The target is the Clp protease adapter protein ClpS from Gammaproteobacteria: MSNLELFRLSLEKEGEEQEGDLDVAVVPEKTRLAPPPMYQVLLLNDDFTPMDFVVEVLGKFFSMPEEKATQIMLMVHTQGKAVCGVYSKDVAETKAQQVNEYSRENDHPLLCKTEKAN

The starting binder is a 125-residue nanobody, numbered sequentially rather than by an antibody scheme: QVQLVESGGGSVQAGGSLRLSCAASGSTFSIKILGWFRQAPGKEREGVAALITRYGVTYYANSVKGRFTVSLDNAKNTVYLQMNSLKPEDTALYYCAAALTSYSTGLTPGIYDYWGQGTQVTVSA

This is the structural model for those sequences.
């Protein structure tokens, strides 16, 4: 193995682990562009959470205008669940946790879950 | 500080119709649910119909579905119960009730904060 081949193999190992830092990496673009998985955030219906609280939650945590929040709340009521938004995994999990914590602080059983969207 | 006054009760033969009214006064802006309940002698009070005032969602007991209709006149702060195809088993004292929380279980008496005095409905065979 020539010295140039050893040097090239060392660079390839480092470049594979530090894609952006080595600049103009020769690694094929398609092997690095897998789209990140997306997650949907769902609200589930229950008999004990007030409808006005669900509308408040949708406005507070999903930035929905009141009309849209009301439409989604009614969908939760009639269909048993509704999608509140689609986000990266970390954002979806954070939003679900925030909704669940806020609901329990207000003594409501409202359940917010995440599911892989794709 | 909500007052509820029922009216429109009376006697009717089976197959007949009655319309009950419930006029709400006082802090009516705070009312989230208006409901109708009934109690026959020796029986527990049962939910008949209810309406979520802001969203227009309605609930009916299975025994009255298709025969009774609840509606609200916001301008008059009055909820109505239209009762058609009346049966002797509909005989009861009918109560109007108001809840300040918009629970989706509108036929459960325990959620109601204010009650009317009741109006008698008697259905003869």
């Amino acid at each position: 193995m020539s010295n140039l081949e050893l040097f090239r193999l060392s660079l390839e190992k480092e470049g594979e682990e530090q894609e952006g830092d080595l600049d103009v990496a020769v690694v094929p673009e398609k092997t690095r562009l897998a789209p990140p998985p997306m997650y949907q955030v769902l609200l589930l219906n229950d008999d004990f959470t007030p409808m006005d609280f669900v509308v408040e939650v949708l406005g507070k945590f999903f930035s929905m205008p009141e009309e849209k929040a009301t439409q989604i709340m009614l969908m939760v009521h009639t269909q048993g669940k509704a999608v509140c938004g689609v986000y990266s995994k970390d954002v979806a999990e954070t939003k679900a946790q925030q909704v669940n914590e806020y609901s329990r602080e207000n003594d409501h059983p409202l359940l917010c879950k995440t599911e892989k969207a794709n | 500080q909500v007052q509820l006054v029922e009216s429109g009760g009376g006697s009717v033969q089976a197959g007949g119709s009655l319309r009950l009214s419930c006029a709400a006064s006082g802090s009516t802006f705070s009312i989230k649910i208006l409901g109708w309940f009934r109690q026959a002698p020796g029986k527990e009070r049962e939910g008949v119909a209810a309406l979520i005032t802001r969203y227009g969602v309605t609930y009916y007991a299975n025994s009255v579905k298709g025969r009774f209709t609840v509606s609200l006149d916001n301008a008059k702060n009055t909820v109505y119960l239209q009762m058609n195809s009346l049966k002797p088993e509909d005989t009861a004292l009918y109560y109007c009730a108001a809840a300040l929380t918009s629970y989706s279980t509108g036929l459960t008496p325990g959620i109601y904060d204010y009650w009317g005095q009741g109006t008698q409905v008697t259905v003869s065979a």

The site on ClpS comprises loop residues Asp47, Phe48 and Pro50 and helical residues Met51, Asp52, Val55, Glu66, Thr70, Met73, Leu74, His77 and Thr78. The nanobody faces the helices mainly with CDR2 and the loop with CDR3. All structures here are computed, as is every verdict on whether binding rises, falls or holds. Each candidate is built on the best design so far, called the template.

## Candidate 1: Y55W, T105R

In predicted binding, Y55W with T105R improves on the starting template. Binder Trp55 covers the same patch as the tyrosine did (target Met51, Asp52, Val55, Thr70 and Met73), but hydrogen bonds to Thr70 instead of Asp52. The larger ring plausibly suits this mostly nonpolar surface. Binder Arg105 keeps the threonine's packing against target Asp47 and adds a hydrogen bond to its backbone. Either could be responsible, and both carry forward.

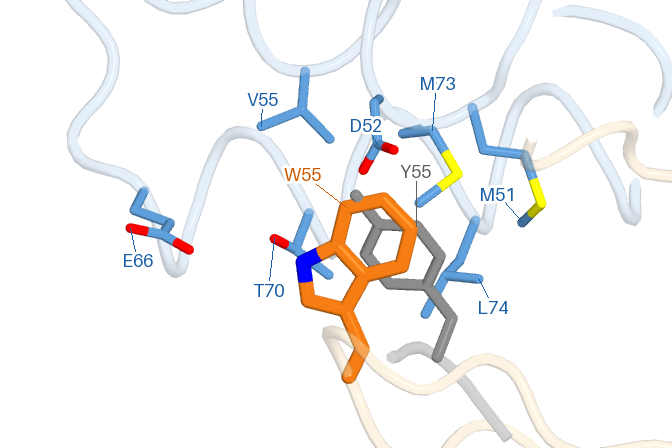
Y55W beside target Met51, Asp52, Val55, Thr70 and Met73, with the old side chain gray, the new one orange and target residues blue. In every panel, a dashed line is a polar contact in that particular model; the description keeps to bonds found in a majority of the models.

## Candidate 2: I52F, S102F, S104W

The modelled outcome of I52F, S102F and S104W is a gain. Binder Phe52 rests on target Met51, as the isoleucine did. Binder Phe102 keeps the backbone-to-backbone hydrogen bond with Met51 and trades the serine's other hydrogen bonds for packing on Met51 and Asp52. Binder Trp104 retains contact with target Met51 and His77, packs on Asp47, and hydrogen bonds to Asp47 and the Asp46 backbone.

Burying the methionine among aromatic rings may outweigh two losses: binder Arg54's salt bridge to target Asp52 and binder Tyr59's contact with target His77. All three substitutions join the template.

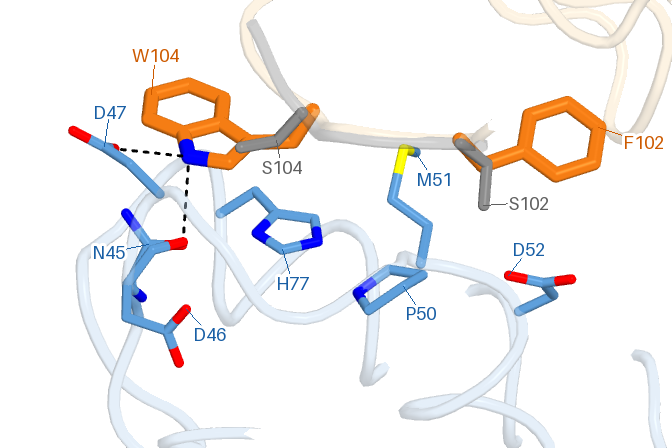
S104W and S102F with target Asp46, Asp47, Met51, Asp52 and His77.

## Candidate 3: Y103F, R105L

Carrying Y103F and R105L, the binder is predicted to fall far short of the template. Binder Tyr103 had packed on target Phe48, and binder Arg105 had formed a salt bridge with target Asp47. The variant has no reliable pose, so its contacts are unknown. Losing the charge or the hydroxyl could matter, and neither change is kept.

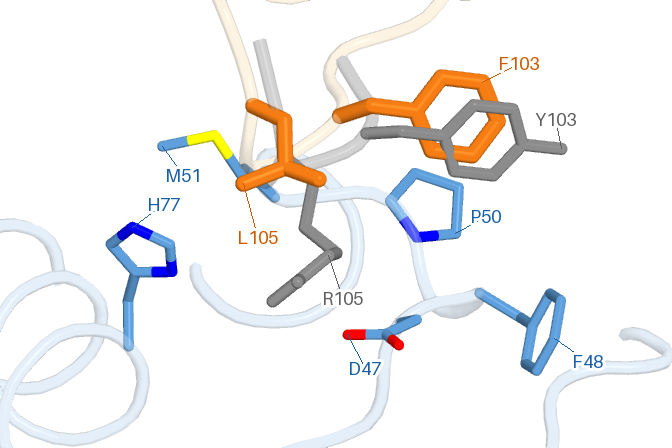
Y103F and R105L near target Asp47, Phe48 and Pro50.

## Candidate 4: F29S, T101V

F29S with T101V is a computed step forward. Binder position 29, in CDR1, makes no lasting target contact either way. Binder Val101 sits on target Pro50 just as the threonine did. Exchanging a hydroxyl for a methyl may suit the nonpolar proline ring, though the contacts do not settle the cause. Both are retained.

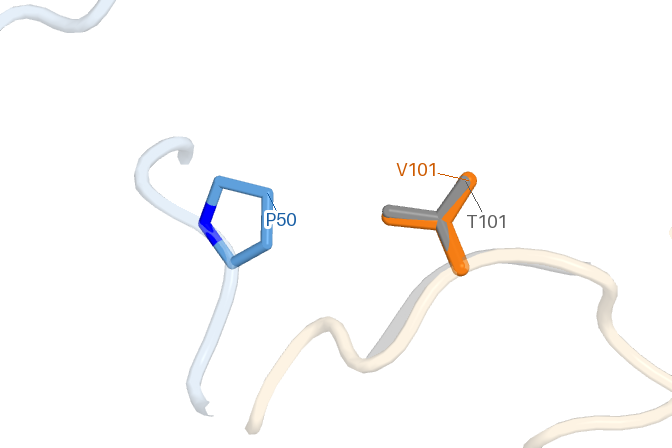
T101V next to target Pro50.

## Candidate 5: V57A, Y59N

For V57A and Y59N, the predicted result is weaker engagement. Binder Val57 had packed on target Leu74, and binder Tyr59 had grazed it. Neither replacement holds a contact, so the shorter side chains probably leave this hydrophobic residue less covered. The template stands.

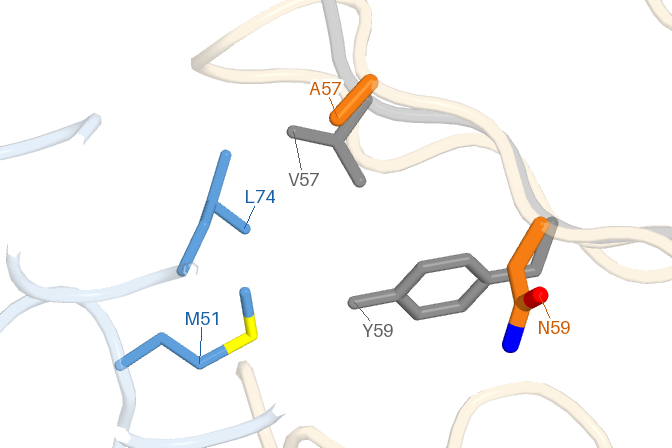
V57A and Y59N near target Met51 and Leu74.

## Candidate 6: R54L, R105L

With R54L and R105L, the binder greatly underperforms the template in the calculation. Binder Arg54 and Arg105 had formed salt bridges with target Glu66 and Asp47, respectively. Leucine can supply neither, which may explain why no dependable pose emerges. Both arginines stay.

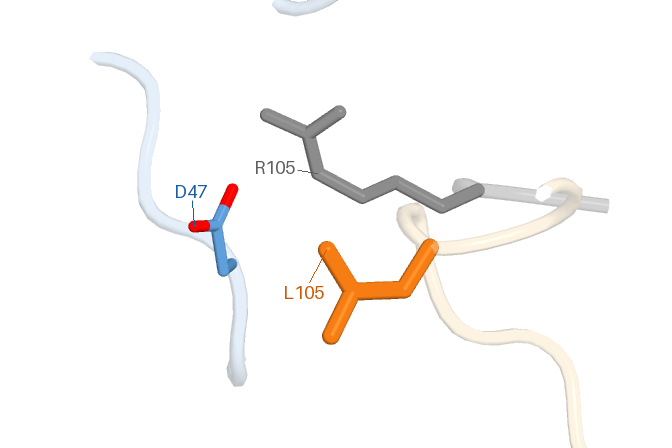
R105L beside target Asp47.

## Candidate 7: F52I, F102S

Restoring two starting residues through F52I and F102S is a large step backward in predicted binding. Binder Ile52 still touches target Met51. Binder Ser102 recovers its hydrogen bonds to target Met51 and Asp52 but loses the ring's packing, while binder Lys32 and Arg54 regain salt bridges to Asp52.

These polar contacts apparently cannot replace the aromatic cover. The phenylalanines matter as a pair, although their shares are unresolved, and both remain.

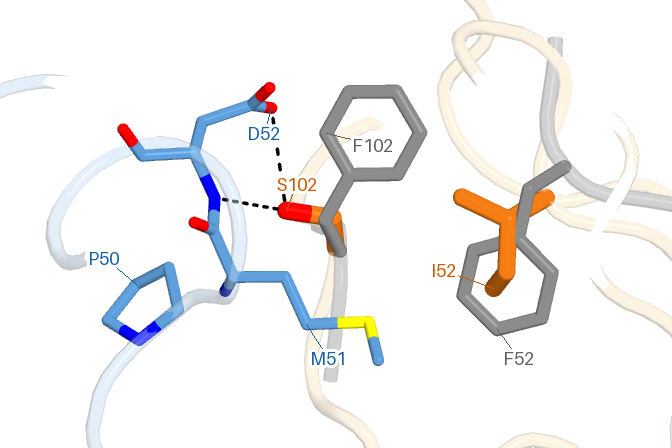
F102S and F52I around target Pro50, Met51 and Asp52.

## Candidate 8: Y59K, T108N

The expected effect of Y59K and T108N is better engagement. Binder Lys59 gives up the tyrosine's faint contact with target Leu74, and binder position 108 has no stable contact before or after. Elsewhere, binder Trp104 gains packing on target Thr78 and loses its hydrogen bond to Asp47. The contacts offer no clear explanation for the gain. This becomes the template.

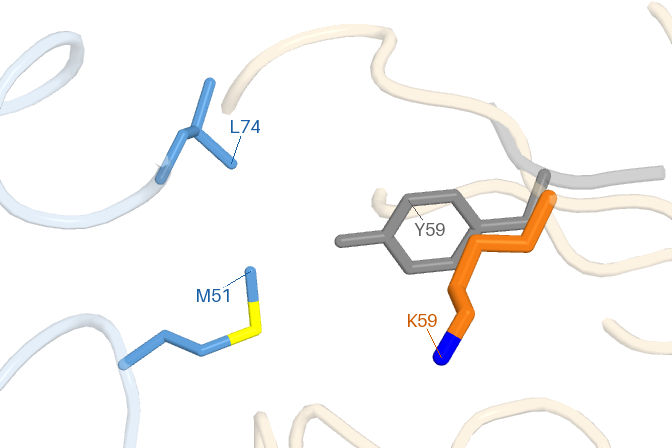
Y59K near target Met51 and Leu74.

## Candidate 9: R54Q, F102V, Y103H

A binder bearing R54Q, F102V and Y103H is predicted to trail the template badly. The original side chains supplied a salt bridge to target Glu66, packing on Met51 and Asp52, and packing on Phe48, respectively. Removing a charge and shrinking two neighbouring residues leaves no trustworthy pose, so the blame cannot be divided. None is adopted.

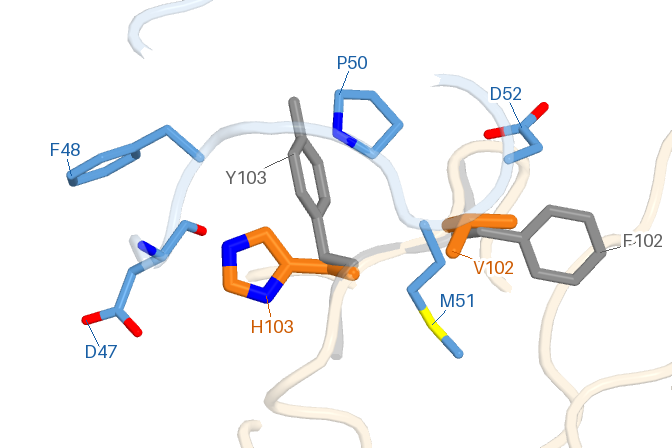
F102V and Y103H, laid onto the earlier design's pose, with target Phe48, Pro50, Met51 and Asp52.

## Candidate 10: F52L, Y103H

In modelled binding, F52L with Y103H is a major setback. Binder Leu52 still packs on target Met51, but binder His103 only brushes Phe48 and Met51, whereas the tyrosine lay against Phe48. The smaller, more polar ring may be a poor partner for that phenylalanine, though the leucine could also contribute. The template is unchanged.

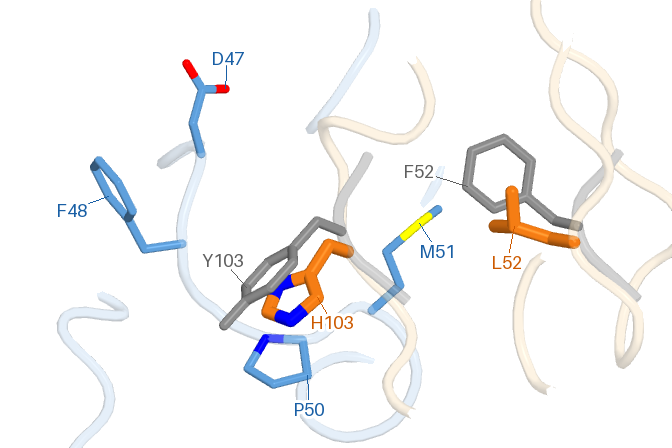
Y103H and F52L with target Phe48, Pro50 and Met51.

## Candidate 11: V57A, Y103R

The computed outcome of V57A and Y103R is a large loss. Binder Ala57 again lets go of target Leu74. Binder Arg103 hydrogen bonds to the backbone of target Phe48 but no longer packs on that residue. V57A accompanied a milder loss in candidate 5, which hints that replacing the tyrosine does much of the damage. Both are dropped.

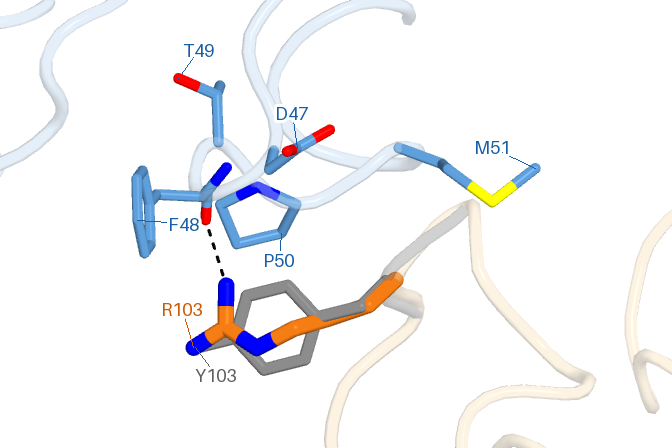
Y103R beside target Asp47, Phe48, Thr49 and Pro50.

## Candidate 12: F52H, R54N, Y103W

Given F52H, R54N and Y103W, the binder does far worse than the template in the prediction, and has no convincing pose. The substitutions put a polar ring where the binder met target Met51, remove the charge that paired with Glu66, and enlarge the ring that met Phe48. Any of these could be at fault, and none is kept.

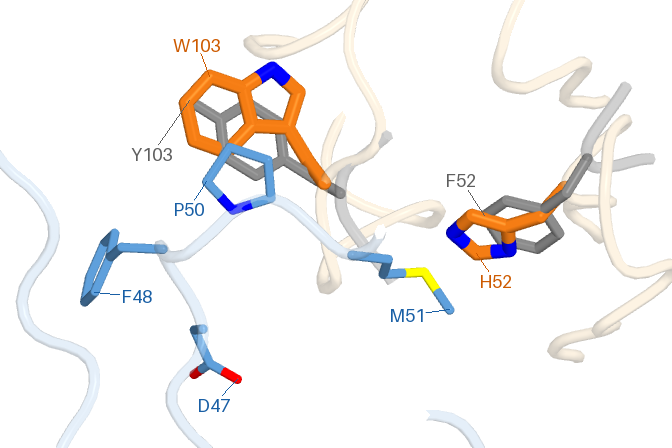
Y103W and F52H near target Phe48, Pro50 and Met51.

## Candidate 13: V57R, V101W

V57R with V101W sets predicted binding back sharply. Binder Arg57 only skims target Met51 and Leu74, where the valine packed on Leu74. Binder Trp101 still contacts target Pro50 but finds no new partner. A charge beside nonpolar residues, or too much bulk at the proline, could explain the result. The valines stay for this round.

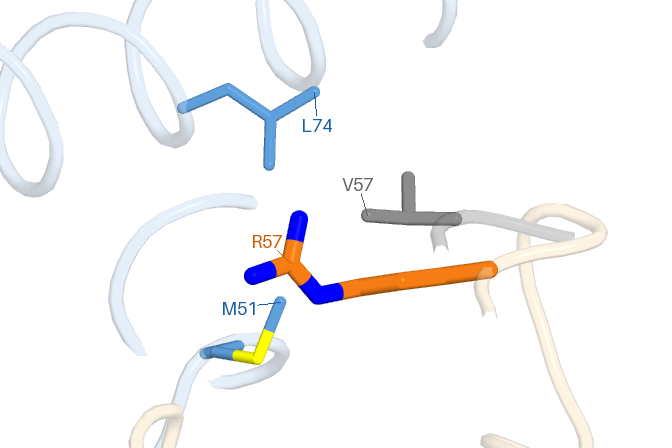
V57R near target Met51 and Leu74.

## Candidate 14: V57L, G106A

For target engagement, V57L and G106A yield a predicted improvement. Binder Leu57 lightly touches target Met51 and Leu74, in place of the valine's firmer contact with Leu74, so tighter packing is not an evident cause. Binder position 106 has no lasting contact as either residue. Alanine might stiffen CDR3, but that is conjecture. Both enter the template.

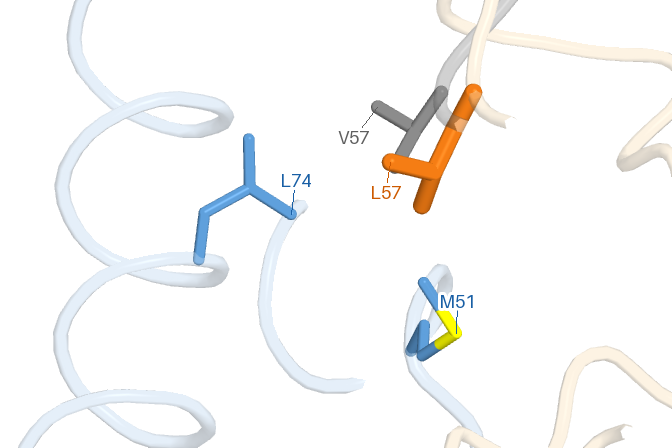
V57L near target Met51 and Leu74.

## Candidate 15: R54G, Y103R

With R54G and Y103R, the binder is expected to bind far less well than the template. Binder Gly54 loses the salt bridge to target Glu66. Binder Arg103 once more exchanges packing on target Phe48 for a hydrogen bond to its backbone, which seems inadequate compensation. Neither carries forward.

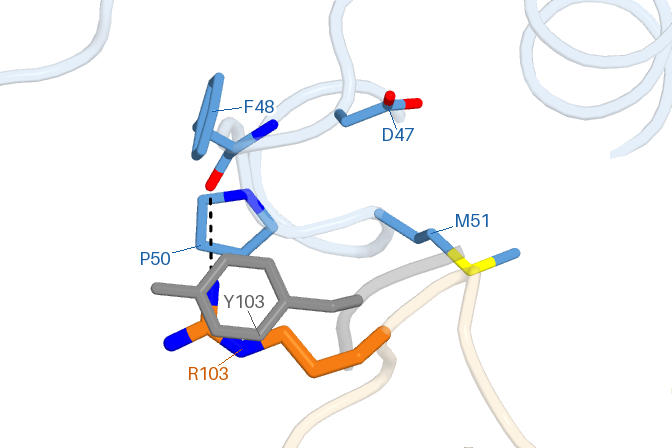
Y103R with target Asp47, Phe48, Pro50 and Met51.

## Candidate 16: R54S, F102G, R105M

In computed binding, R54S, F102G and R105M together are a steep drop. Binder Ser54 loses target Glu66, and binder Gly102 keeps only the backbone hydrogen bond to target Met51. Binder Met105 preserves packing on target Asp47 and Phe48 but lacks the arginine's hydrogen bond to the Asp47 backbone.

Binder Trp55 also loses its packing on target Val55 and its hydrogen bond to Thr70, suggesting wider loosening despite a salt bridge gained between binder Lys32 and target Asp52. The template holds.

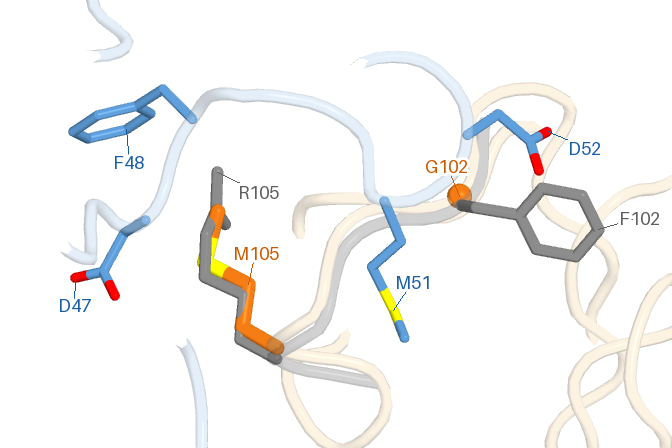
F102G and R105M with target Asp47, Phe48, Met51 and Asp52.

## Candidate 17: L57F, F102R

The predicted result of L57F and F102R is a loss. Binder Phe57 packs on target Thr70 and Leu74, where the leucine made only light contacts. Binder Arg102 keeps the backbone hydrogen bond to target Met51 and the packing on Asp52, and forms a salt bridge with Asp52, but stops packing on Met51.

Binder Arg54 also pairs with Asp52, and binder Tyr103 gains contact with target Thr49. Uncovering the methionine may cost more than these additions return, although L57F is not tested alone. Neither is kept.

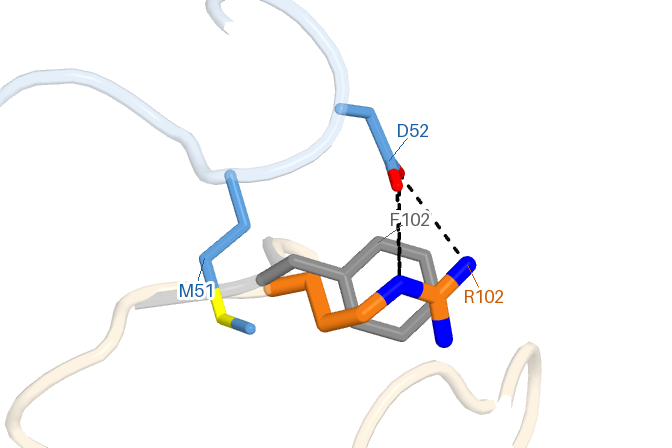
F102R beside target Met51 and Asp52.

## The resulting design and what ClpS favors

The best design overall is candidate 14, which has a confidently modelled interface and is predicted to bind far better than the start. It carries F29S, I52F, Y55W, V57L, Y59K, T101V, S102F, S104W, T105R, G106A and T108N.

Its sequence is: QVQLVESGGGSVQAGGSLRLSCAASGSTSSIKILGWFRQAPGKEREGVAALFTRWGLTKYANSVKGRFTVSLDNAKNTVYLQMNSLKPEDTALYYCAAALVFYWRALNPGIYDYWGQGTQVTVSA

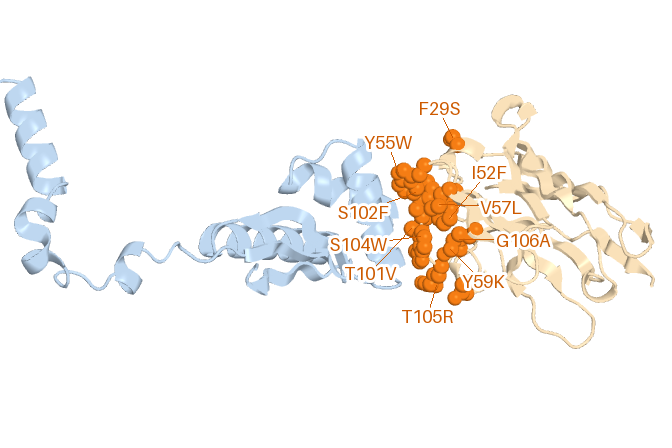
The final complex, with the target pale blue, the binder pale orange and side chains that differ from the start shown as orange spheres.

The predictions favor aromatic cover around target Met51, supplied by binder Phe52, Trp55, Phe102 and Trp104. Trp55 extends across target Val55, Thr70 and Met73, Trp104 reaches Leu74, His77 and Thr78, and the backbone of Phe102 hydrogen bonds to Met51. They also favor binder Tyr103 against target Phe48, with modest aliphatic side chains at binder 101, on Pro50, and binder 57, near Leu74. Arginine is preferred at binder 54, pairing with target Glu66, and at binder 105, against Asp47.

The main things to avoid are replacing binder Tyr103, Arg54 or Arg105 and trading the ring at binder 102 for a small or charged residue, even when that adds polar contacts to target Asp52. Every candidate that does so is predicted to bind worse. Since substitutions always come in groups, these preferences are firmer as a pattern than for any single position.